Designing a Minibinder for Transketolase

The target is transketolase from Gammaproteobacteria.

Target sequence: MPRAQTFTIGKGNVLREGTDITLIANGIMVAEALEAARQLEQEGVSAAVIDMFTLKPIDRMLVKNYAEKTGRIVTCENHSIHNGLGSAVAEVLVETCPVPMRRVGVKERYGQVGTQDFLQKEYGLTAHDIVSAARELL

Starting binder sequence: DDSGKDIHVVIAEPDPKDPSKVVAKIFNPDKGKYDPPQTYNSIDDLIDALKAKFGLPDGDVKQAQDDNTLRIIISNKDSIIIIDIYQ

The two are predicted to dock like this:
């Protein structure tokens, strides 16, 4: 079944398959995670990319399956790393398949003048930052 | 190759000065970053512009709301556009 034809709103969507590490992202970070996966592939690392639009309830089965499949998870969010995507994924992992993980997200210094574009660069929310987090787990 | 080469990601929000309009930016994979934001007169105008830009005039449109975010997916056999509108 083609992955691109079956985007399910309200469930996680696998945008790229991979076997070495899983990147789970939402919002603005989805594109950055796809770029990070492309860069990791150039280094011989096969990265899966999951678009996790819905956090409540999070797609627990998808998190579990990819934790089992790749053994390593990086979460990527344009939000504080507290009580967001990373926390929701971590809560699933402790009950299903504990694996090493890293969280890429916004510090508590949010509130500067600017759009989300300025916040990306200022808070380290780019493909580079995702690749760096992934390398810590490889 | 199904690595996501035909996936387009768009982030948008209502214009703070005119909530009937939307400000959207499109990720540019060649540059590895989002292009400068542009203003569209409505969500429907944004959809039409994206269909034209990426060659999906008859693309299937689906949407879902989660909390303060409206997600719109425009797709055909070869391409998908993912639009997240923060409200």
């Amino acid at each position: 079944m083609p992955r691109a034809q079956t985007f399910t709103i309200g469930k996680g969507n696998v945008l790229r398959e991979g076997t070495d590490i899983t990147l789970i992202a939402n919002g603005i970070m989805v594109a950055e995670a796809l770029e990070a996966a492309r860069q990791l592939e150039q280094e011989g690392v096969s990265a899966a990319v999951i678009d996790m639009f819905t956090l409540k309830p999070i797609d627990r089965m998808l998190v579990k399956n990819y934790a089992e499949k790749t053994g390593r998870i990086v979460t990527c969010e344009n939000h504080s790393i507290h009580n967001g995507l990373g926390s929701a994924v971590a809560e699933v992992l402790v009950e299903t398949c504990p694996v090493p993980m890293r969280r890429v997200g916004v510090k508590e210094r949010y509130g500067q003048v600017g759009t989300q574009d300025f916040l990306q660069k200022e808070y380290g929310l780019t493909a580079h930052d995702i690749v760096s987090a992934a390398r810590e787990l490889l | 190759d199904d690595s996501g080469k035909d996936i387009h990601v768009v982030i948008a929000e209502p214009d703070p000065k005119d909530p009937s309009k939307v400000v959207a930016k499109i990720f540019n994979p060649d540059k590895g970053k989002y292009d400068p934001p542009q203003t569209y007169n409505s969500i429907d105008d944004l959809i039409d512009a994206l269909k034209a830009k990426f060659g999906l005039p008859d693309g299937d449109v689906k949407q879902a709301q989660d909390d303060n975010t409206l997600r719109i997916i425009i797709s055909n056999k070869d391409s998908i556009i993912i639009i997240d509108i923060y409200q």

All structures here are computed rather than measured, so every effect on binding is a prediction.

1. R71F/Y86W yields a binder predicted to grip the target far less firmly than the starting design. On the binder's sixth strand, Arg71 forms a salt bridge with target Asp51 and rests against Phe53, while Tyr86, on the seventh, only grazes target Gly27 and Ile28. With both replaced, the model finds no reliable bound arrangement. Losing the charge pair is a plausible cause, though the bulkier tryptophan may contribute.

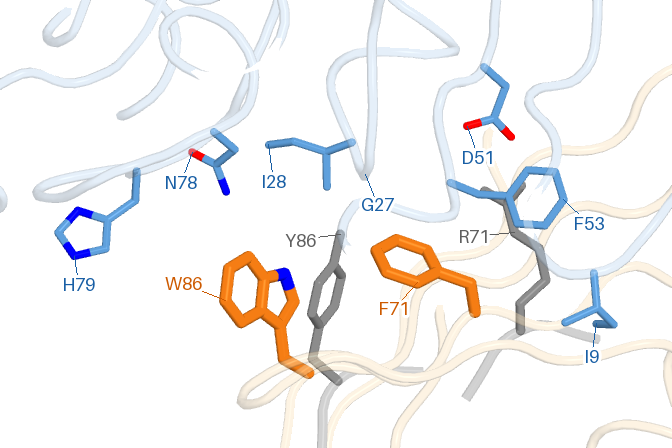
R71F/Y86W, with old side chains in gray, new ones in orange and target residues, including Ile28, Asp51 and Phe53, in blue. Each close-up shows one of several predicted models, with close polar atoms joined by dashes; the discussion ignores those that don't recur across predictions.

2. There is reason to expect that K25R/R71P makes binding weaker than in the starting design. Lys25, on the binder's second strand, has only glancing contact with target Ile28, Gln116 and Asp117, and arginine keeps its charge. Proline at 71 is more drastic, since it cannot pair with target Asp51 and tends to disrupt strands. The complex is too uncertain to show which replacement matters.

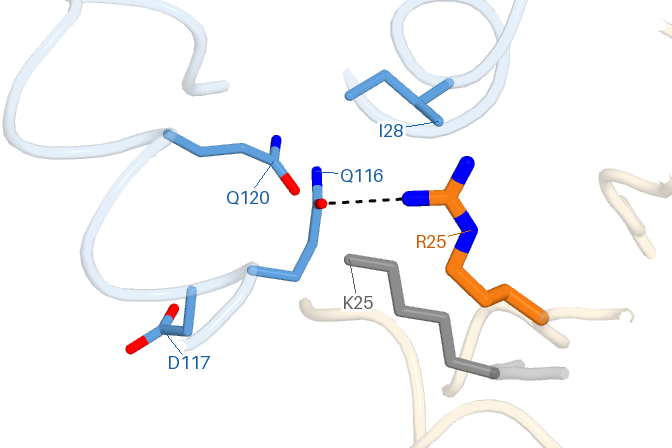
K25R beside target Ile28, Gln116, Asp117 and Gln120.

3. Carrying D84S/Y86S, the binder is predicted to bind less well than the starting design. Both positions lie on its seventh strand, where Asp84 brushes target Gly27 and Phe53, and Tyr86 brushes target Gly27 and Ile28. With serines there, the binder cannot be placed with confidence. Such light contacts do not readily explain the loss.

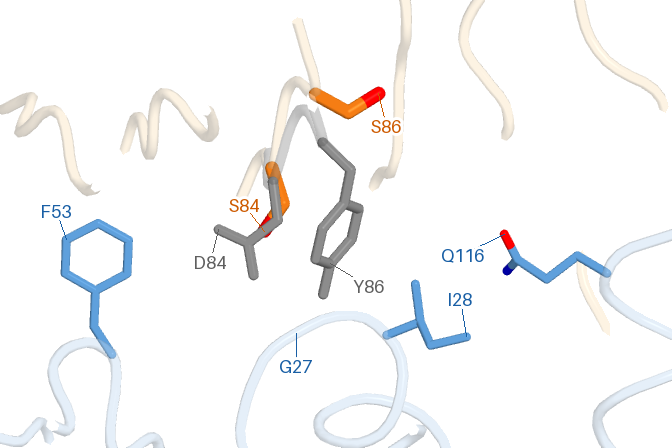
D84S/Y86S with target Gly27, Ile28, Phe53 and Gln116.

4. Probably, to judge by the model, Y34I leaves the binder holding the target far less tightly. Tyr34, on the binder's third strand, lies against target Ile28 and hydrogen-bonds to its backbone. Isoleucine is hydrophobic but has neither the ring's reach nor its hydroxyl, and no dependable complex emerges. This lone replacement suggests that the site needs more than a greasy side chain.

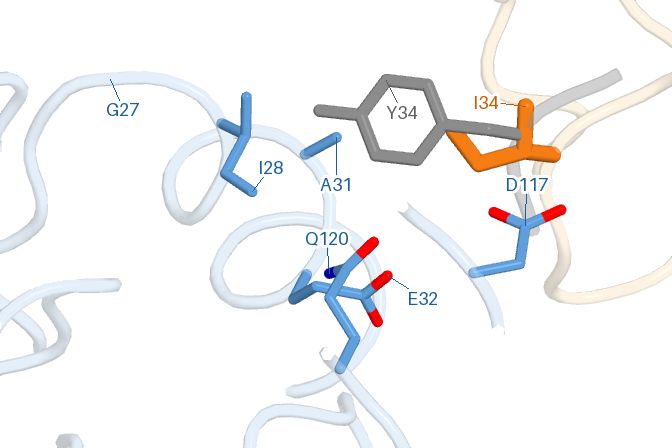
Y34I near target Gly27, Ile28, Ala31 and Glu32.

5. S3Y/R71Y yields a binder expected to grip the target about as firmly as the starting design, which remains the best design so far. Binder Tyr71 gives up the salt bridge but lies against target Phe7 and Phe53, while Tyr3, in the N-terminal loop, skims target Arg3, Arg16 and Glu17. The binder shifts, bringing its Asp2, Ile7 and Ala64 against target Glu17, Leu34 and Phe7, respectively, and taking its Asp66 off target Phe53. The new packing may offset the losses.

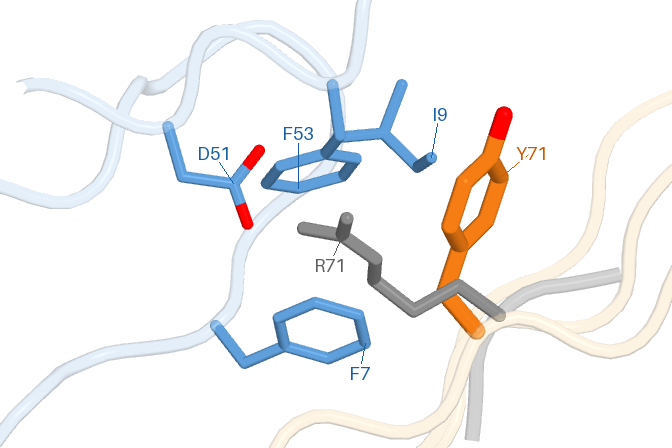
R71Y among target Phe7, Ile9, Asp51 and Phe53.

6. There is reason to expect that F27K/R71V makes binding much weaker. Phe27, on the binder's second strand, covers Ala31, Glu32 and Glu35 of a target helix. Lysine might seem suited to those glutamates, but it lacks the flat ring, and valine at 71 cannot form arginine's salt bridge to target Asp51. Either loss could matter, and the model offers no trustworthy placement to distinguish them.

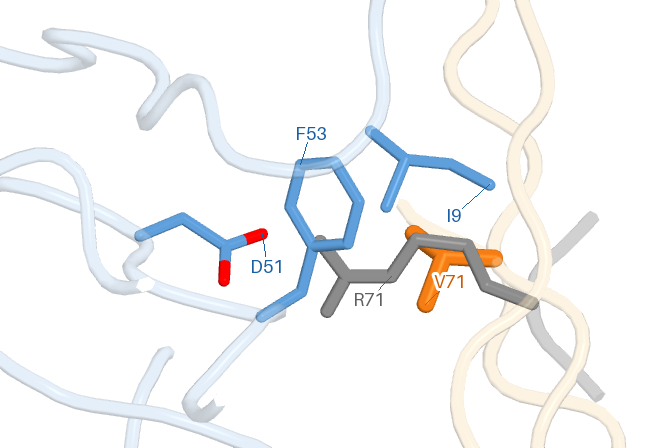
R71V with target Ile9, Asp51 and Phe53.

7. Carrying D2Y, the binder is greatly improved in predicted binding over the starting design. Asp2, in its N-terminal loop, hardly reaches target Arg3 and Leu15. Tyr2 settles against Asn13 and Leu15 on a target strand and makes a backbone hydrogen bond with Val14 between them. The binder shifts, so its Ser3 also pairs with that backbone and its Ile7 meets target Leu34, although its Asp1 approaches the like-charged target Glu17. The ring plausibly anchors the loop along the strand's edge. This becomes the best design so far.

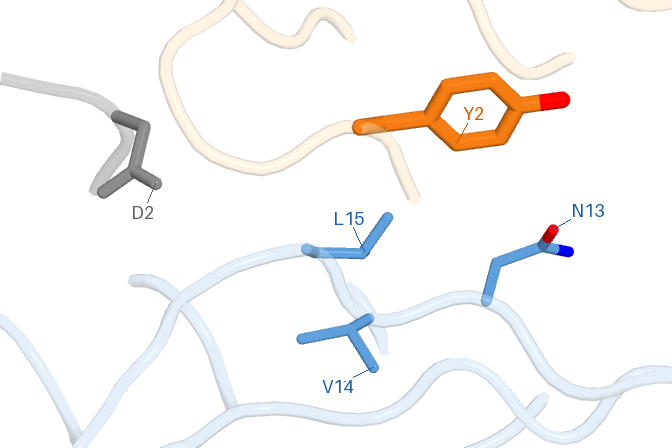
D2Y beside target Asn13, Val14 and Leu15, with the old binder laid onto the new pose.

8. Probably, I73L/I80L leaves the modeled binder holding the target more tightly than D2Y alone does. On the binder's sixth strand, Leu73 rests against target Phe7 as isoleucine did. On the seventh, Ile80 has no lasting contact in the shifted complex, whereas Leu80 just reaches target Leu15. Leucine's different branching may fit better, but the contacts change too little to explain the gain. Both replacements are carried forward.

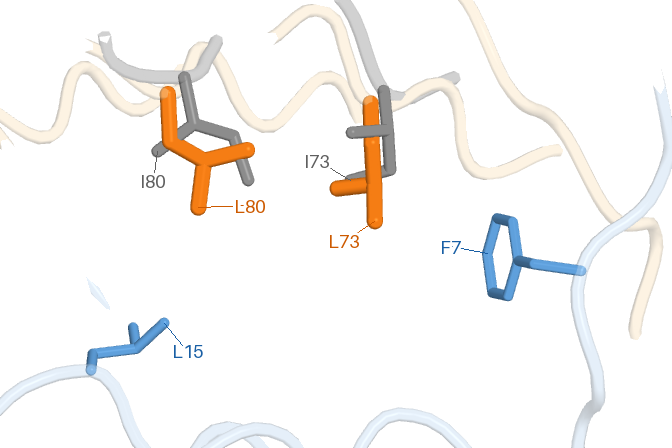
I73L/I80L with target Phe7 and Leu15.

9. D1I/V61I yields a binder predicted to grip less firmly than the best design so far. Ile1 removes the binder's negative charge near target Glu17 and grazes Val14. Ile61, on the fifth strand, adds target Gln5 to valine's faint contacts with Arg3 and Ala4. Meanwhile, binder Ser3 leaves target Arg16 and hydrogen-bonds to the backbone of Glu17. Relieving an apparent repulsion is not enough to make this pair favorable.

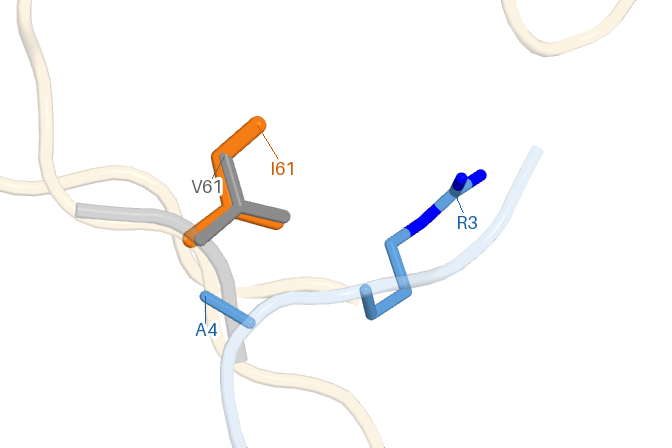
V61I near target Arg3 and Ala4.

10. There is reason to expect that D66I makes binding neither stronger nor weaker. Asp66, on the binder's fifth strand, sits against target Phe53. Isoleucine keeps that contact and adds target Ile9, as suits a hydrophobic patch, but binder Gln63 loses a hydrogen bond to target Arg3. The gain and loss may cancel, and the replacement is not kept.

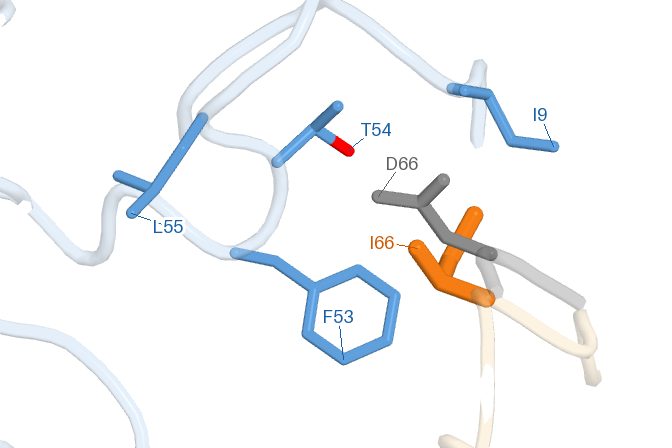
D66I beside target Ile9, Phe53, Thr54 and Leu55.

11. Carrying D1L, the binder is impaired in computed binding relative to the best design so far. Its terminal aspartate lies near target Glu17, whereas leucine finds no stable partner, and binder Ser3 again comes off target Arg16. Both designs with a hydrophobic first residue fare worse, hinting that this end prefers a polar one, though the contacts do not establish why.

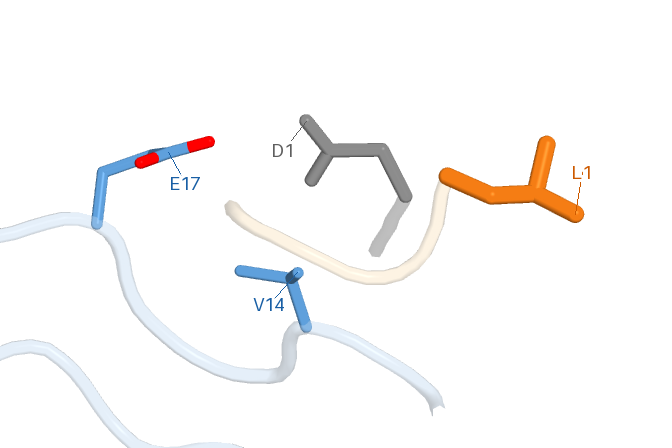
D1L with target Val14 and Glu17.

12. Probably, going by the prediction, G4M/I82R leaves the binder attached far less tightly. Ile82, on its seventh strand, nestles against target Leu15, while Arg82 instead forms a salt bridge with target Asp51. In the loop, Met4 loses glycine's slight touch on target Leu15. The binder shifts and its Tyr86 gains a hydrogen bond to the target's Ile28 backbone, but its Ile11 leaves target Gly27, and its Asp44 and Gln63 lose their polar links to target Arg3. The new salt bridge apparently cannot repay the disruption.

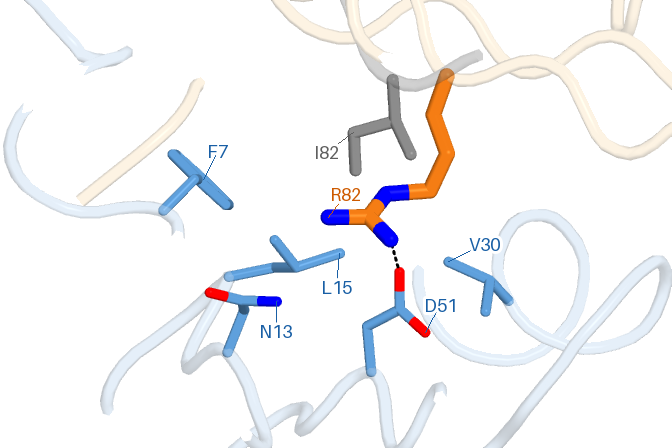
I82R among target Phe7, Leu15, Val30 and Asp51.

13. Y34H/D66N yields a binder expected to grip less firmly than the best design so far. Binder Asn66 keeps aspartate's contact with target Phe53. His34, however, loses tyrosine's packing and hydrogen bond at target Ile28 and merely skims Gln116 and Asp117, while binder Ile11 parts from target Gly27. Taken with Y34I, this suggests that tyrosine's length and hydroxyl are hard to replace, even with another polar ring.

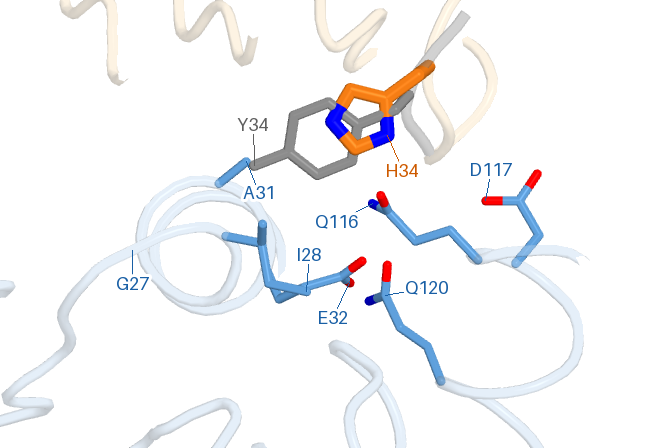
Y34H near target Gly27, Ile28, Gln116 and Asp117.

14. There is reason to expect that F27L/K51F makes binding far weaker. Binder Phe27 spans target Ala31 and Glu35, but leucine reaches only Ala31. Binder Tyr34 also loses its hold on target Ile28, as does binder Ile11 on target Gly27. Position 51, in the binder's helix, has no persistent target contact with either side chain. The ring at 27 may brace this whole patch, although an indirect effect of K51F cannot be excluded.

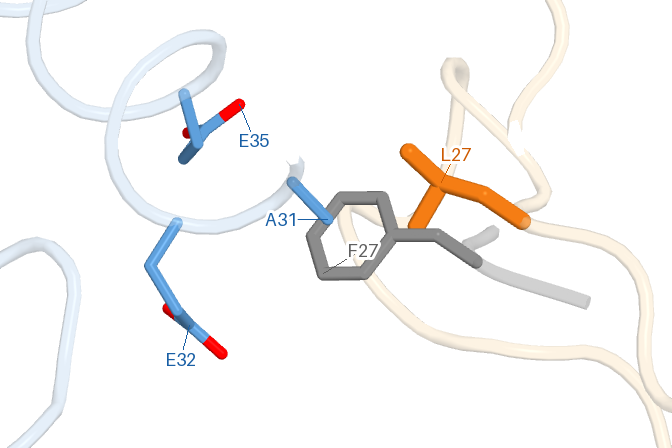
F27L facing target Ala31, Glu32 and Glu35.

15. Carrying P29R/D66Y, the binder is predicted to bind better than the best design so far. Where Asp66 meets only target Phe53, Tyr66 also covers Thr54 and hydrogen-bonds to the backbone of Leu55 and Lys56, a natural match between a hydroxyl-tipped ring and an exposed loop. Arg29, in a binder loop, grazes target Glu35 as proline did. Binder Gln63 gains packing against target Ala4, while binder Ile11 leaves target Gly27. The contacts point toward Tyr66, but the replacements are not tested separately, and both are carried forward.

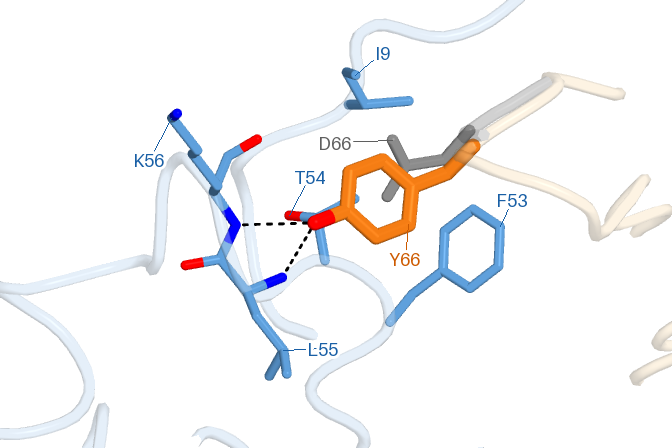
D66Y alongside target Phe53, Thr54, Leu55 and Lys56.

16. Probably, Q63Y/Y66Q leaves the modeled complex less tight than that of the new best design so far. Gln63, on the binder's fifth strand, packs and hydrogen-bonds with target Arg3 and Ala4, and its backbone pairs with target Thr6 and Phe7. Tyr63 manages only packing against target Ala4 and a backbone bond with Gln5. Binder Gln66 retains target Phe53 but loses the rest of that loop. Both networks thin out, so either could account for the decline.

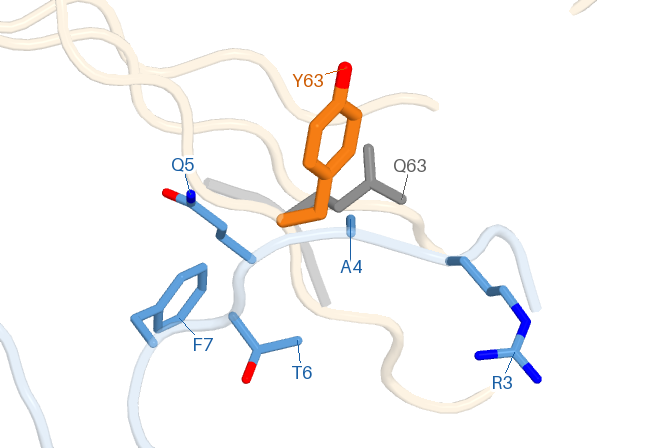
Q63Y beside the target stretch from Arg3 to Phe7.

17. S3G yields a binder predicted to grip about as firmly as the best design so far. Binder Ser3 shares a backbone hydrogen bond with target Val14 and leans on Arg16, whereas glycine only brushes target Val14 and Leu15. Serine's contacts therefore seem dispensable, perhaps because the binder's neighboring Tyr2 secures the loop. The replacement is not kept.

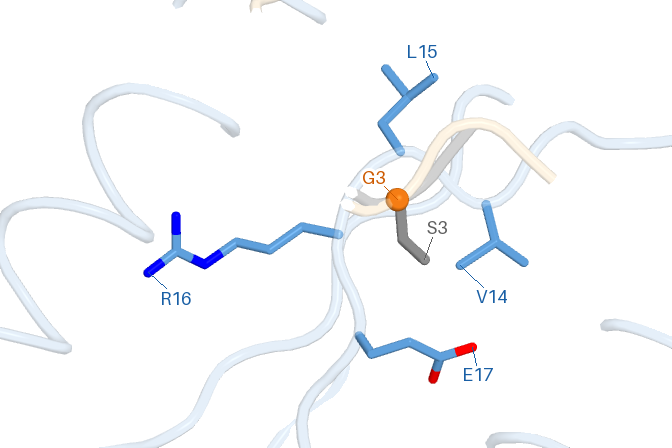
S3G with target Val14, Leu15, Arg16 and Glu17.

18. There is reason to expect that R29E/D44A leaves binding essentially unchanged. Binder position 29 still only skims target Glu35 despite its reversed charge. In the binder's helix, Ala44 gives up aspartate's salt bridge to target Arg3, and binder Gln63 loses its packing against target Ala4 and its backbone bond with Phe7. Neither original charge appears essential, unless opposing effects cancel. Neither replacement is kept.

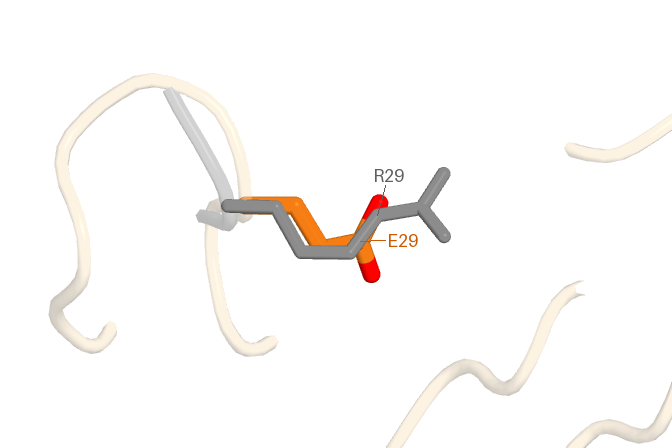
R29E, with no target residue close enough to be drawn.

The best design overall is design 15, which carries D2Y/P29R/D66Y/I73L/I80L and is predicted to bind far better than the starting design.

Final binder sequence: DYSGKDIHVVIAEPDPKDPSKVVAKIFNRDKGKYDPPQTYNSIDDLIDALKAKFGLPDGDVKQAQYDNTLRILISNKDSLIIIDIYQ

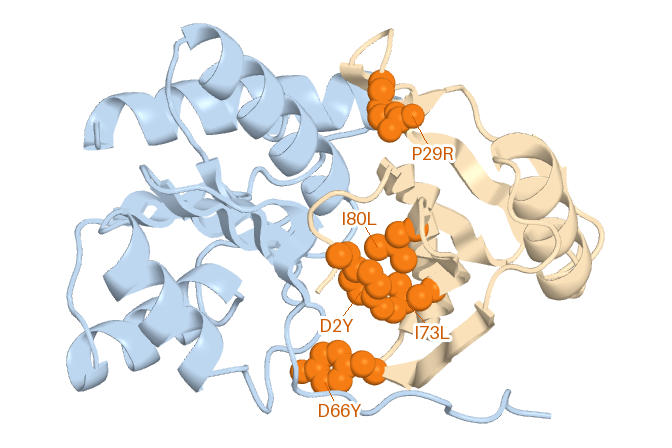
The whole final complex, with the target in pale blue, the binder in pale orange and side chains that differ from the start as orange spheres.

For this target, the predictions favor tyrosines where packing can be combined with hydrogen bonds to the target's backbone. Binder Tyr2 lies along target Asn13 to Leu15, binder Tyr34 holds target Ile28, and binder Tyr66 spans target Phe53 to Lys56. Single replacements support the first two, while the evidence for Tyr66 comes from paired changes.

Around these, the favored binder keeps a hydrophobic face: Phe27 over target Ala31 and Glu35, Ile7 and Ile82 against target Leu15, and Leu73 on target Phe7, accompanied by binder Leu80. Its Gln63 ties down the target's N-terminal stretch. Its Arg71 pairs with target Asp51 while resting against Phe7 and Phe53, although tyrosine at 71 is tolerated alongside S3Y.

The predictions argue against replacing binder Tyr34 or making the first residue hydrophobic. With the caution due to paired replacements, they also disfavor losing the binder's ring at 27, putting a charge at 82, shrinking both 84 and 86 to serine, or placing phenylalanine, valine or proline at 71. A salt bridge gained or lost is by itself a poor guide here, and the models more consistently favor keeping the aromatic side chains seated against the target.